# Shaping a minibinder for an S24 family peptidase

Target, an S24 family peptidase: MNKQKQLIDKLVVKNGNYFVLSCIDNSMEPTIANGSQVVVHEQPDAENGQIAVVLFEDENTATLKRIKKTKTGVILTSDNSEYEPIILNKDKRGHILGIVKMEMKRF

Starting binder, 86 residues: SAWVLFALRLFEDDPNVDAYAAEYEDKIYLAVIVYDEDEEQYVATVYVYDEDGEVVEEYEFYVKDDIDADEVEEIAEAILEAVIQQ

A model of the two together, with the target as the first chain:
Amino acid sequence: MNKQKQLIDKLVVKNGNYFVLSCIDNSMEPTIANGSQVVVHEQPDAENGQIAVVLFEDENTATLKRIKKTKTGVILTSDNSEYEPIILNKDKRGHILGIVKMEMKRF
Amino acid sequence: SAWVLFALRLFEDDPNVDAYAAEYEDKIYLAVIVYDEDEEQYVATVYVYDEDGEVVEEYEFYVKDDIDADEVEEIAEAILEAVIQQ
Repeated sequence: MNKQKQLIDKLVVKNGNYFVLSCIDNSMEPTIANGSQVVVHEQPDAENGQIAVVLFEDENTATLKRIKKTKTGVILTSDNSEYEPIILNKDKRGHILGIVKMEMKRF
Repeated sequence: SAWVLFALRLFEDDPNVDAYAAEYEDKIYLAVIVYDEDEEQYVATVYVYDEDGEVVEEYEFYVKDDIDADEVEEIAEAILEAVIQQ
């Protein structure tokens, strides 16, 4: 059973091509800590290996996933090994909203 | 303000450092963005100074994707605003 907790909690700011999100998503741990904020460059595409904000069409929910492009489609992976890969296809569609550039850590 | 100018001058002679400042509600927010030549990537810190010039908060930003030099100013503006919203 793959648990998927995929809520982007809220938009903190938007400034030009960048926005900052508060993240309640442990699927990219340890790379991105649950509860941290991420700086995202707004763009409709991602390259192989980038971490993207992905909005799933049928759920109106977004999550952070690592992009793997293949000859036949896009696979979304989680750095947290407890999560299984998601294959985007005609039955599971999603939109890239941007790519994660930085993670904010508080002291 | 004089505090903004002072904060900016702390790093003005280092060619690998860019600094950006904003003043909000009697505090100075200073984004210090450093190009680390060994890692070939930027590292960013935001310091928050109170009206007495003491650092009262510090936020570190860890790179998750390569940042080009032409992105640095816009990123600095975004991270300053994000810290102000804390």

The site centres on the target's C-terminal strand, around K101 to R106. Binder strand 5 and the following loop pair with it through backbone hydrogen bonds, while binder helix 1 lies across target V13, N15, Y18 and V20. All structures and outcomes here are computed predictions, and none was measured. Replacements are always in the binder, and each step starts from the best design so far.

## Step 1

Q: Binder E57 has no stable contact, F61 rests on target V39, M102 and M104, and Y62 touches target K105 while pairing with the E103 backbone. What does E57D/F61L/Y62K do?

A: It gives a better predicted binder, and all three replacements carry forward. D57 forms a salt bridge with target R106, L61 keeps both methionine contacts, and K62 keeps the backbone pairing. Binder V83 also reaches target M104. The new charge pair may help, though its contribution is not isolated.

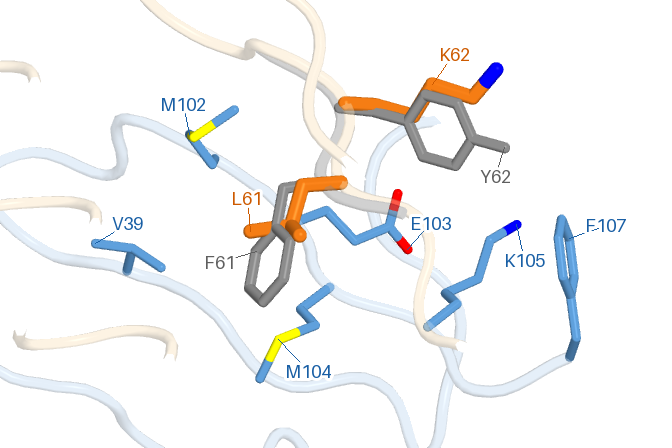
F61L/Y62K, with old side chains gray, new ones orange, and target residues including V39, M102, M104 and K105 blue. In every panel, a dashed line is a polar contact in that particular model; a bond that most other predictions lack is treated as absent in the text.

## Step 2

Q: Binder E60 meets target K105 and F107, L61 meets M102 and M104, E71 bonds to Y18 and K101, and E74 touches N17 and Y18. How does E60D/L61I/E71V/E74Q fare?

A: The predicted loss is large. No reliable pose emerges, so the new contacts are unknown. Valine cannot make the hydrogen bond or salt bridge of binder E71, which is one plausible cause.

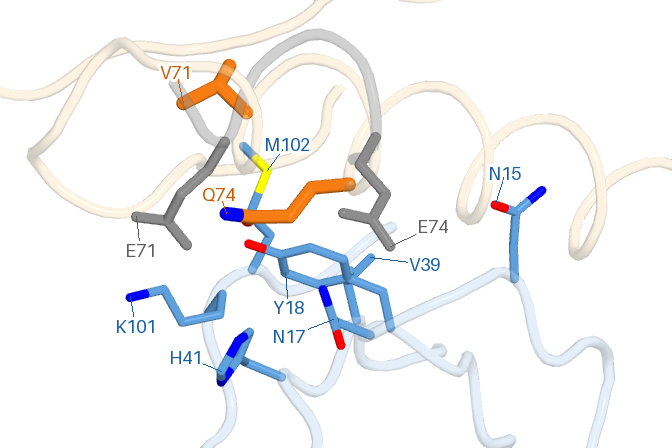
E74Q/E71V laid onto the earlier pose, near target N17, Y18 and K101.

## Step 3

Q: Binder K64 forms a salt bridge with target E103, I67 touches M102, and E74 and I75 lie against Y18. What follows from K64H/I67V/E74L/I75F?

A: This is a much poorer predicted binder. H64 trades the salt bridge for a hydrogen bond, L74 loses the bonds to target N17, and F75 spreads over Y18, V39 and M102. Binder E71 also loses its bridge to target K101. The lost polar contacts may outweigh the added packing.

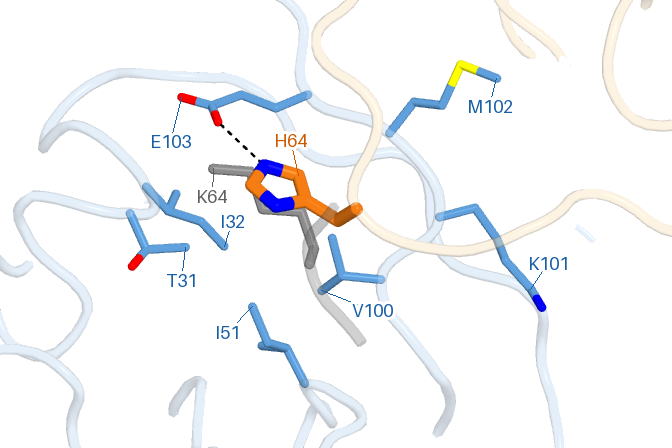
K64H beside target T31, I32, V100 and E103.

## Step 4

Q: The backbone of binder D66 bonds to target K101, E71 engages Y18 and K101, and A82 sits against V20. What is the effect of D66N/E71P/A82V?

A: The predicted effect is strongly negative. The binder adopts a different pose, in which none of the new residues holds a contact. Proline may disturb the helix while removing the acid's bonds, and valine may crowd target V20.

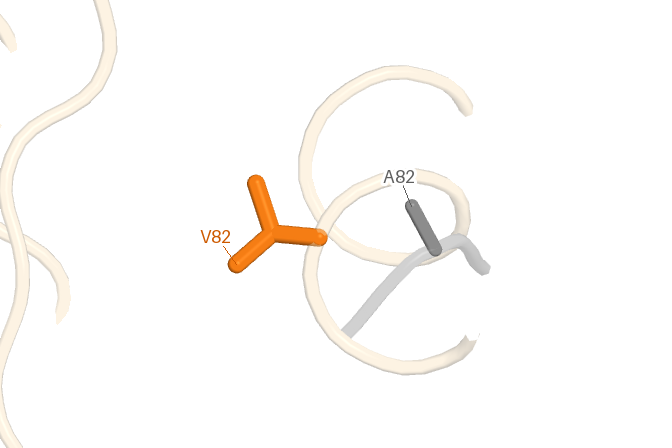
A82V with the old binder laid onto the new pose, and no target residue near enough to draw.

## Step 5

Q: Binder D57 and Y59 both touch target R106, E60 pairs with the K105 backbone, and E81 hydrogen-bonds to N15. How does D57E/Y59V/E60M/E81L compare?

A: It is a poorer predicted binder. E57 keeps the salt bridge with less packing, V59 still touches target M104 and R106, and L81 lacks the hydrogen bond. Binder M60 and E58 both lose their backbone pairing, suggesting that this end of the strand loosens.

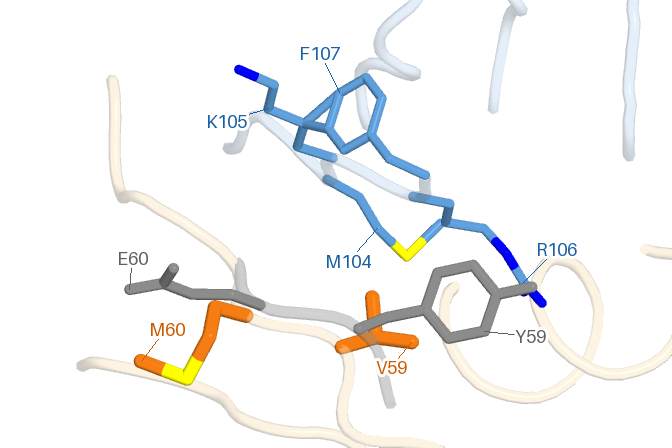
Y59V/E60M alongside target M104, K105, R106 and F107.

## Step 6

Q: Binder E58 pairs with target F107, and E71 bonds to Y18 and K101. Binder A78 only grazes target V13, N15, Y18 and V20, as Q86 does Q37. What happens with E58K/E71A/A78R/Q86I?

A: The set is predicted to be very damaging. The pose shifts, and although K58 stays paired, A71 and I86 hold no contact and R78 merely brushes target Y18. Likely causes are the missing acid at 71 and a long, charged side chain facing a largely nonpolar patch.

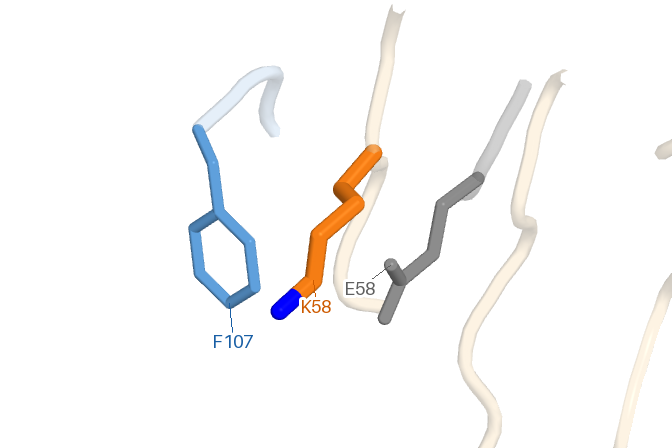
E58K next to target F107.

## Step 7

Q: Binder D57 and Y59 meet target R106, while D65 has a hydrogen bond to Q50 and a salt bridge to K101. What does D57E/Y59F/D65Q bring?

A: It brings a predicted loss. E57 keeps its bridge but packs less, and F59 adds contact with target K105. Q65 retains the backbone pairing but neither of the aspartate's other bonds. Hydrogen bonds from the helix to target N15 and N17 also go, so several small costs may add up.

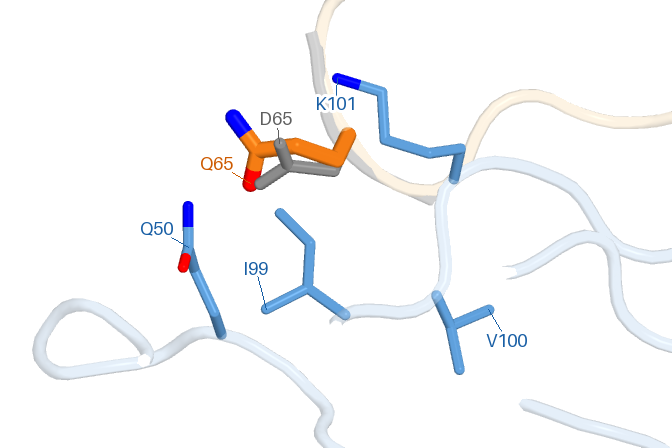
D65Q near target Q50, I99, V100 and K101.

## Step 8

Q: Binder E60 contacts target K105 and F107, I75 leans on Y18, and Q86 skims Q37. Where does E60M/I75V/Q86N lead?

A: The predicted effect is negative. M60 and V75 keep their partners, and N86 hydrogen-bonds to target Q37. However, the helix loses polar links to target K101, N17 and N15, perhaps because the smaller valine changes how it sits.

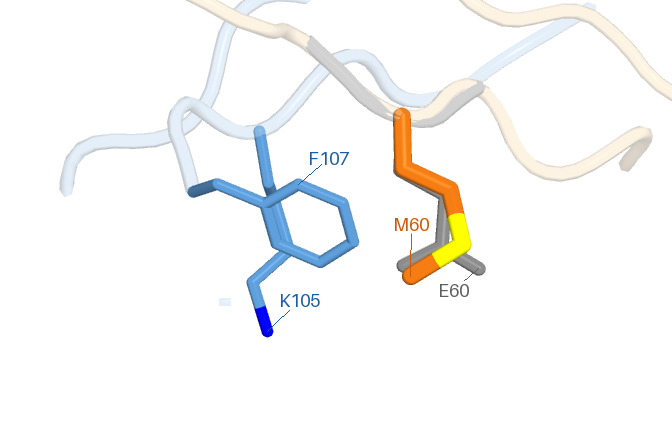
E60M beside target K105 and F107.

## Step 9

Q: Binder K62 pairs with the backbone of target E103. Binder K64 and D65 pair with that of target K101 and form salt bridges to E103 and K101, respectively. What about K62Y/K64L/D65P?

A: A large predicted loss results, with no dependable pose. Proline is a reasonable suspect, since it lacks the amide hydrogen used in strand pairing and restricts the loop's shape.

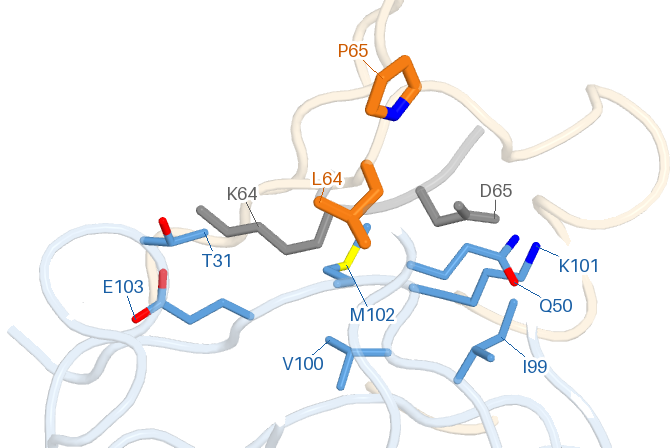
K64L/D65P with target T31, Q50, K101 and E103.

## Step 10

Q: Binder Y59 covers target M104 and R106, I67 touches M102, E71 bridges to K101, and A82 meets V20. How does Y59I/I67V/E71K/A82V perform?

A: It is a far poorer predicted binder and cannot be placed with confidence. The charge reversal at 71 may repel target K101, though the other replacements could also contribute.

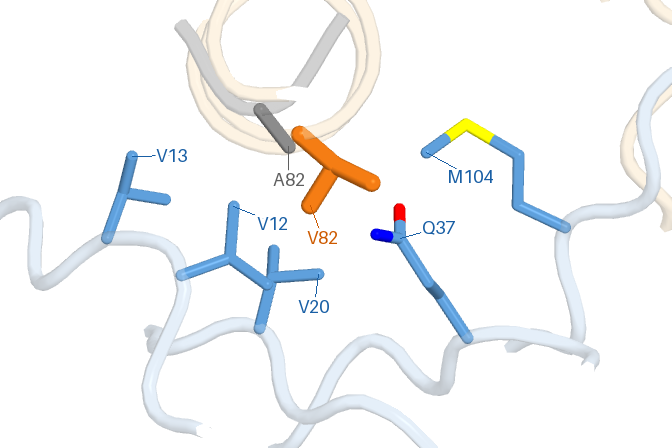
A82V laid onto the earlier pose, near target V13, V20 and M104.

## Step 11

Q: Binder E58 pairs with the backbone of target F107, Y59 lies on M104 and R106, and E77 scarcely reaches N15. What comes of E58D/Y59L/E77D?

A: The combination is predicted to be highly damaging. L59 and D77 keep similar contacts, but D58 loses its backbone bond and binder D57 packs less against target R106. Aspartate's low strand propensity may fray the pairing here, although these modest changes do not fully explain so large a loss.

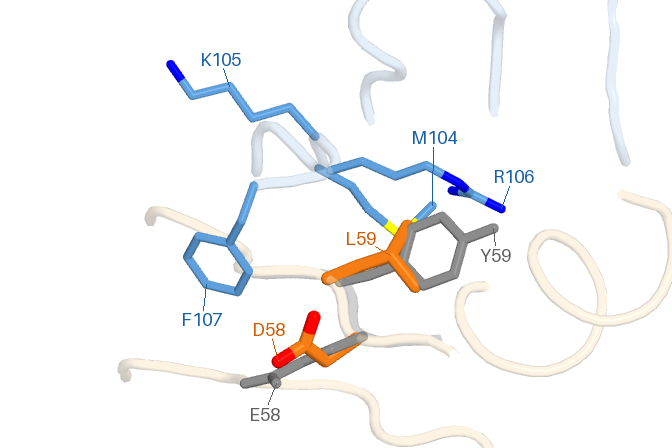
Y59L/E58D opposite target M104, R106 and F107.

## Step 12

Q: Binder E58 pairs with target F107, I75 touches Y18, and A78 sits loosely over the patch around V13. What is expected of E58D/I75A/A78D?

A: The predicted effect is strongly negative, and no trustworthy pose is found. Alanine probably removes packing against target Y18, D78 may bury an unpaired charge, and D58 may again weaken the strand.

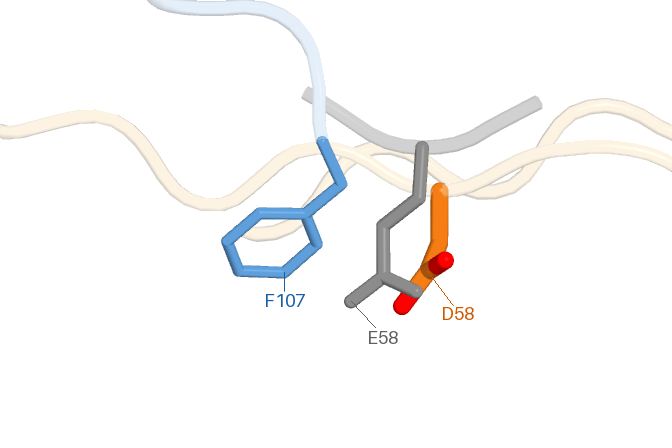
E58D laid onto the earlier pose, beside target F107.

## Step 13

Q: Binder E58 lies against target F107, while D65 and E71 each form a salt bridge with K101. What does E58L/D65W/E71I do?

A: It causes a large predicted loss and leaves the pose uncertain. Target K101 is deprived of both acidic partners, a likely penalty, and tryptophan may be too bulky for the binder loop.

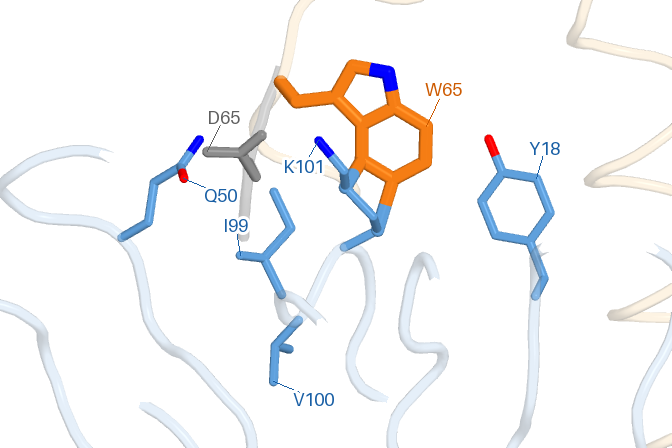
D65W among target Y18, Q50, I99 and K101.

## Step 14

Q: Binder E58 meets target F107, Y59 meets M104 and R106, I67 touches M102, and Q85 touches V12. How does E58L/Y59F/I67F/Q85I turn out?

A: This is a poorer predicted binder. All the new residues keep those partners, and F59 adds target K105. Binder E71 loses its salt bridge to target K101, which may account for the decline.

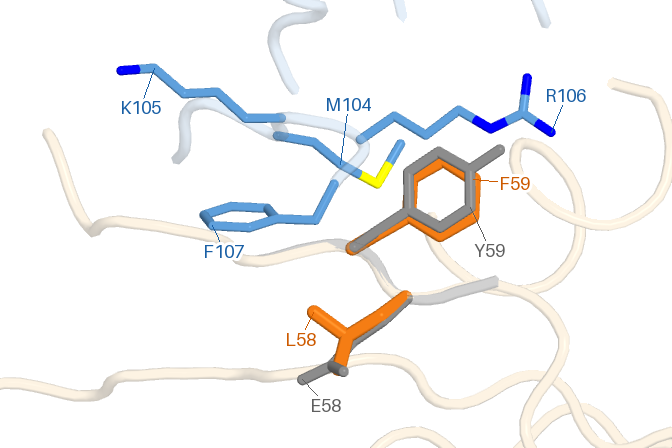
Y59F/E58L along target M104, K105, R106 and F107.

## Step 15

Q: Binder E60 contacts target K105 and F107, K64 bonds to T31, K101 and E103, I75 rests on Y18, and A78 hardly reaches the V13 patch. What results from E60I/K64L/I75L/A78I?

A: The set is predicted to be advantageous and becomes the best design so far. I78 now nestles against target V13, K14, N15 and Y18. L64 gives up the salt bridge but touches target I32, V100 and E103, while I60 and L75 preserve their contacts. Binder K62 gains a bond to the target T31 backbone, and V63 reaches M102. Fuller nonpolar packing is the likely benefit, though no single replacement can be credited.

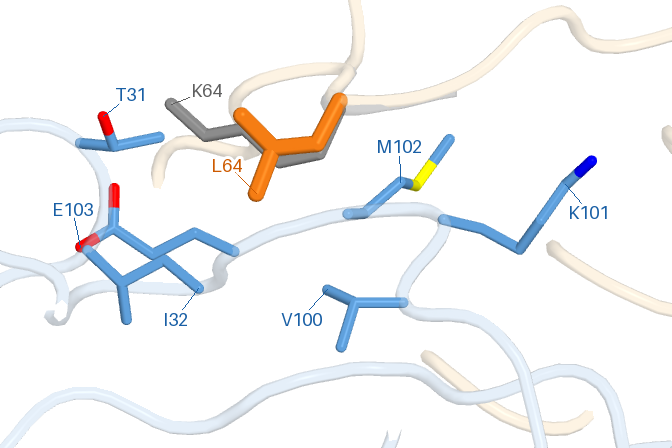
K64L beside target T31, I32, V100 and E103.

## Step 16

Q: Binder E58 pairs with target F107, D65 bonds to Q50 and K101, I78 covers the V13 patch, and E81 bonds to N15. What changes with E58F/D65S/I78V/E81Y?

A: The replacements are predicted to be tolerated, with about the same result, and are not carried forward. F58 stays paired, and S65 keeps the hydrogen bonds without the salt bridge. V78 touches only target N15 and Y18, and Y81 lies on V13 and N15 without a hydrogen bond. The charge at 65 thus seems dispensable, unless the other replacements compensate.

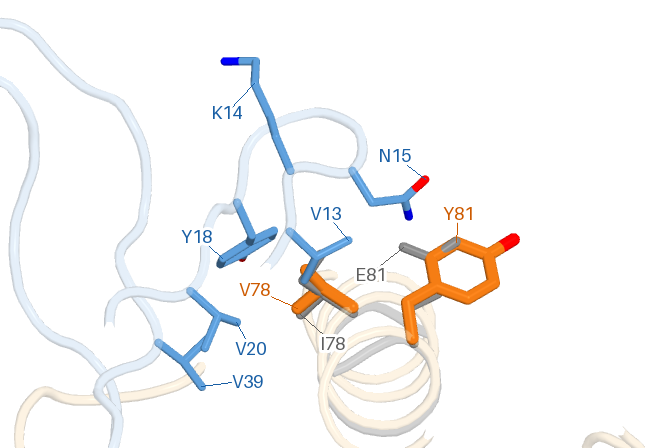
I78V/E81Y over target V13, K14, N15 and Y18.

## Step 17

Q: Binder D57 and D65 form salt bridges with target R106 and K101, respectively, and I78 sits against V13 and Y18. How does D57S/D65R/I78K fare?

A: It is a much poorer predicted binder, with no credible pose. Removing two acids and adding two bases probably sets up repulsion with this basic surface, and lysine may suit the patch beneath 78 poorly.

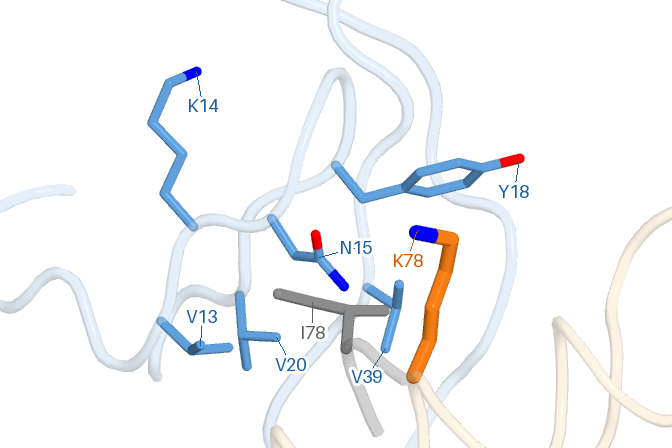
I78K near target V13, N15, Y18 and V20.

## What this target wants

The best design overall combines steps 1 and 15 and is a far better predicted binder than the start, with a confidently modelled interface.

Final sequence: SAWVLFALRLFEDDPNVDAYAAEYEDKIYLAVIVYDEDEEQYVATVYVYDEDGEVVDEYILKVLDDIDADEVEELAEIILEAVIQQ

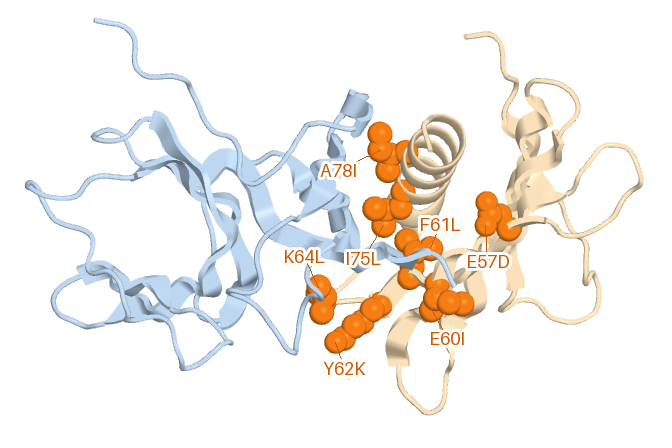
The final complex, with the target pale blue, the binder pale orange, and side chains that differ from the start as orange spheres.

Replacements always came in groups, so preferences at single positions are inferences. The predictions favor continuous backbone pairing from binder 58, 60, 62, 64 and 65 to target F107, K105, E103 and K101. Around it, they favor nonpolar side chains: binder L61, V63, I67, I79 and V83 cover target M102 and M104, I60 meets F107, and L64 meets I32 and V100. On the helix, they favor leucine or isoleucine at 75 against target Y18, and isoleucine or valine at 78.

Acids are favored opposite the target's basic residues, with binder D57 facing R106 and E71 facing K101. Every variant that replaces E71 shows a large predicted loss. Binder 65 appears to suit a small hydrogen-bonding residue, aspartate or serine, and E74 is best kept for its bonds to target N17.

The predictions argue against charge at binder 78, proline or bulk at 65, aspartate at 58, and a smaller residue at 75. They also favor keeping binder Y59, I67 and A82, since every set that changes one of them gives a poorer predicted binder.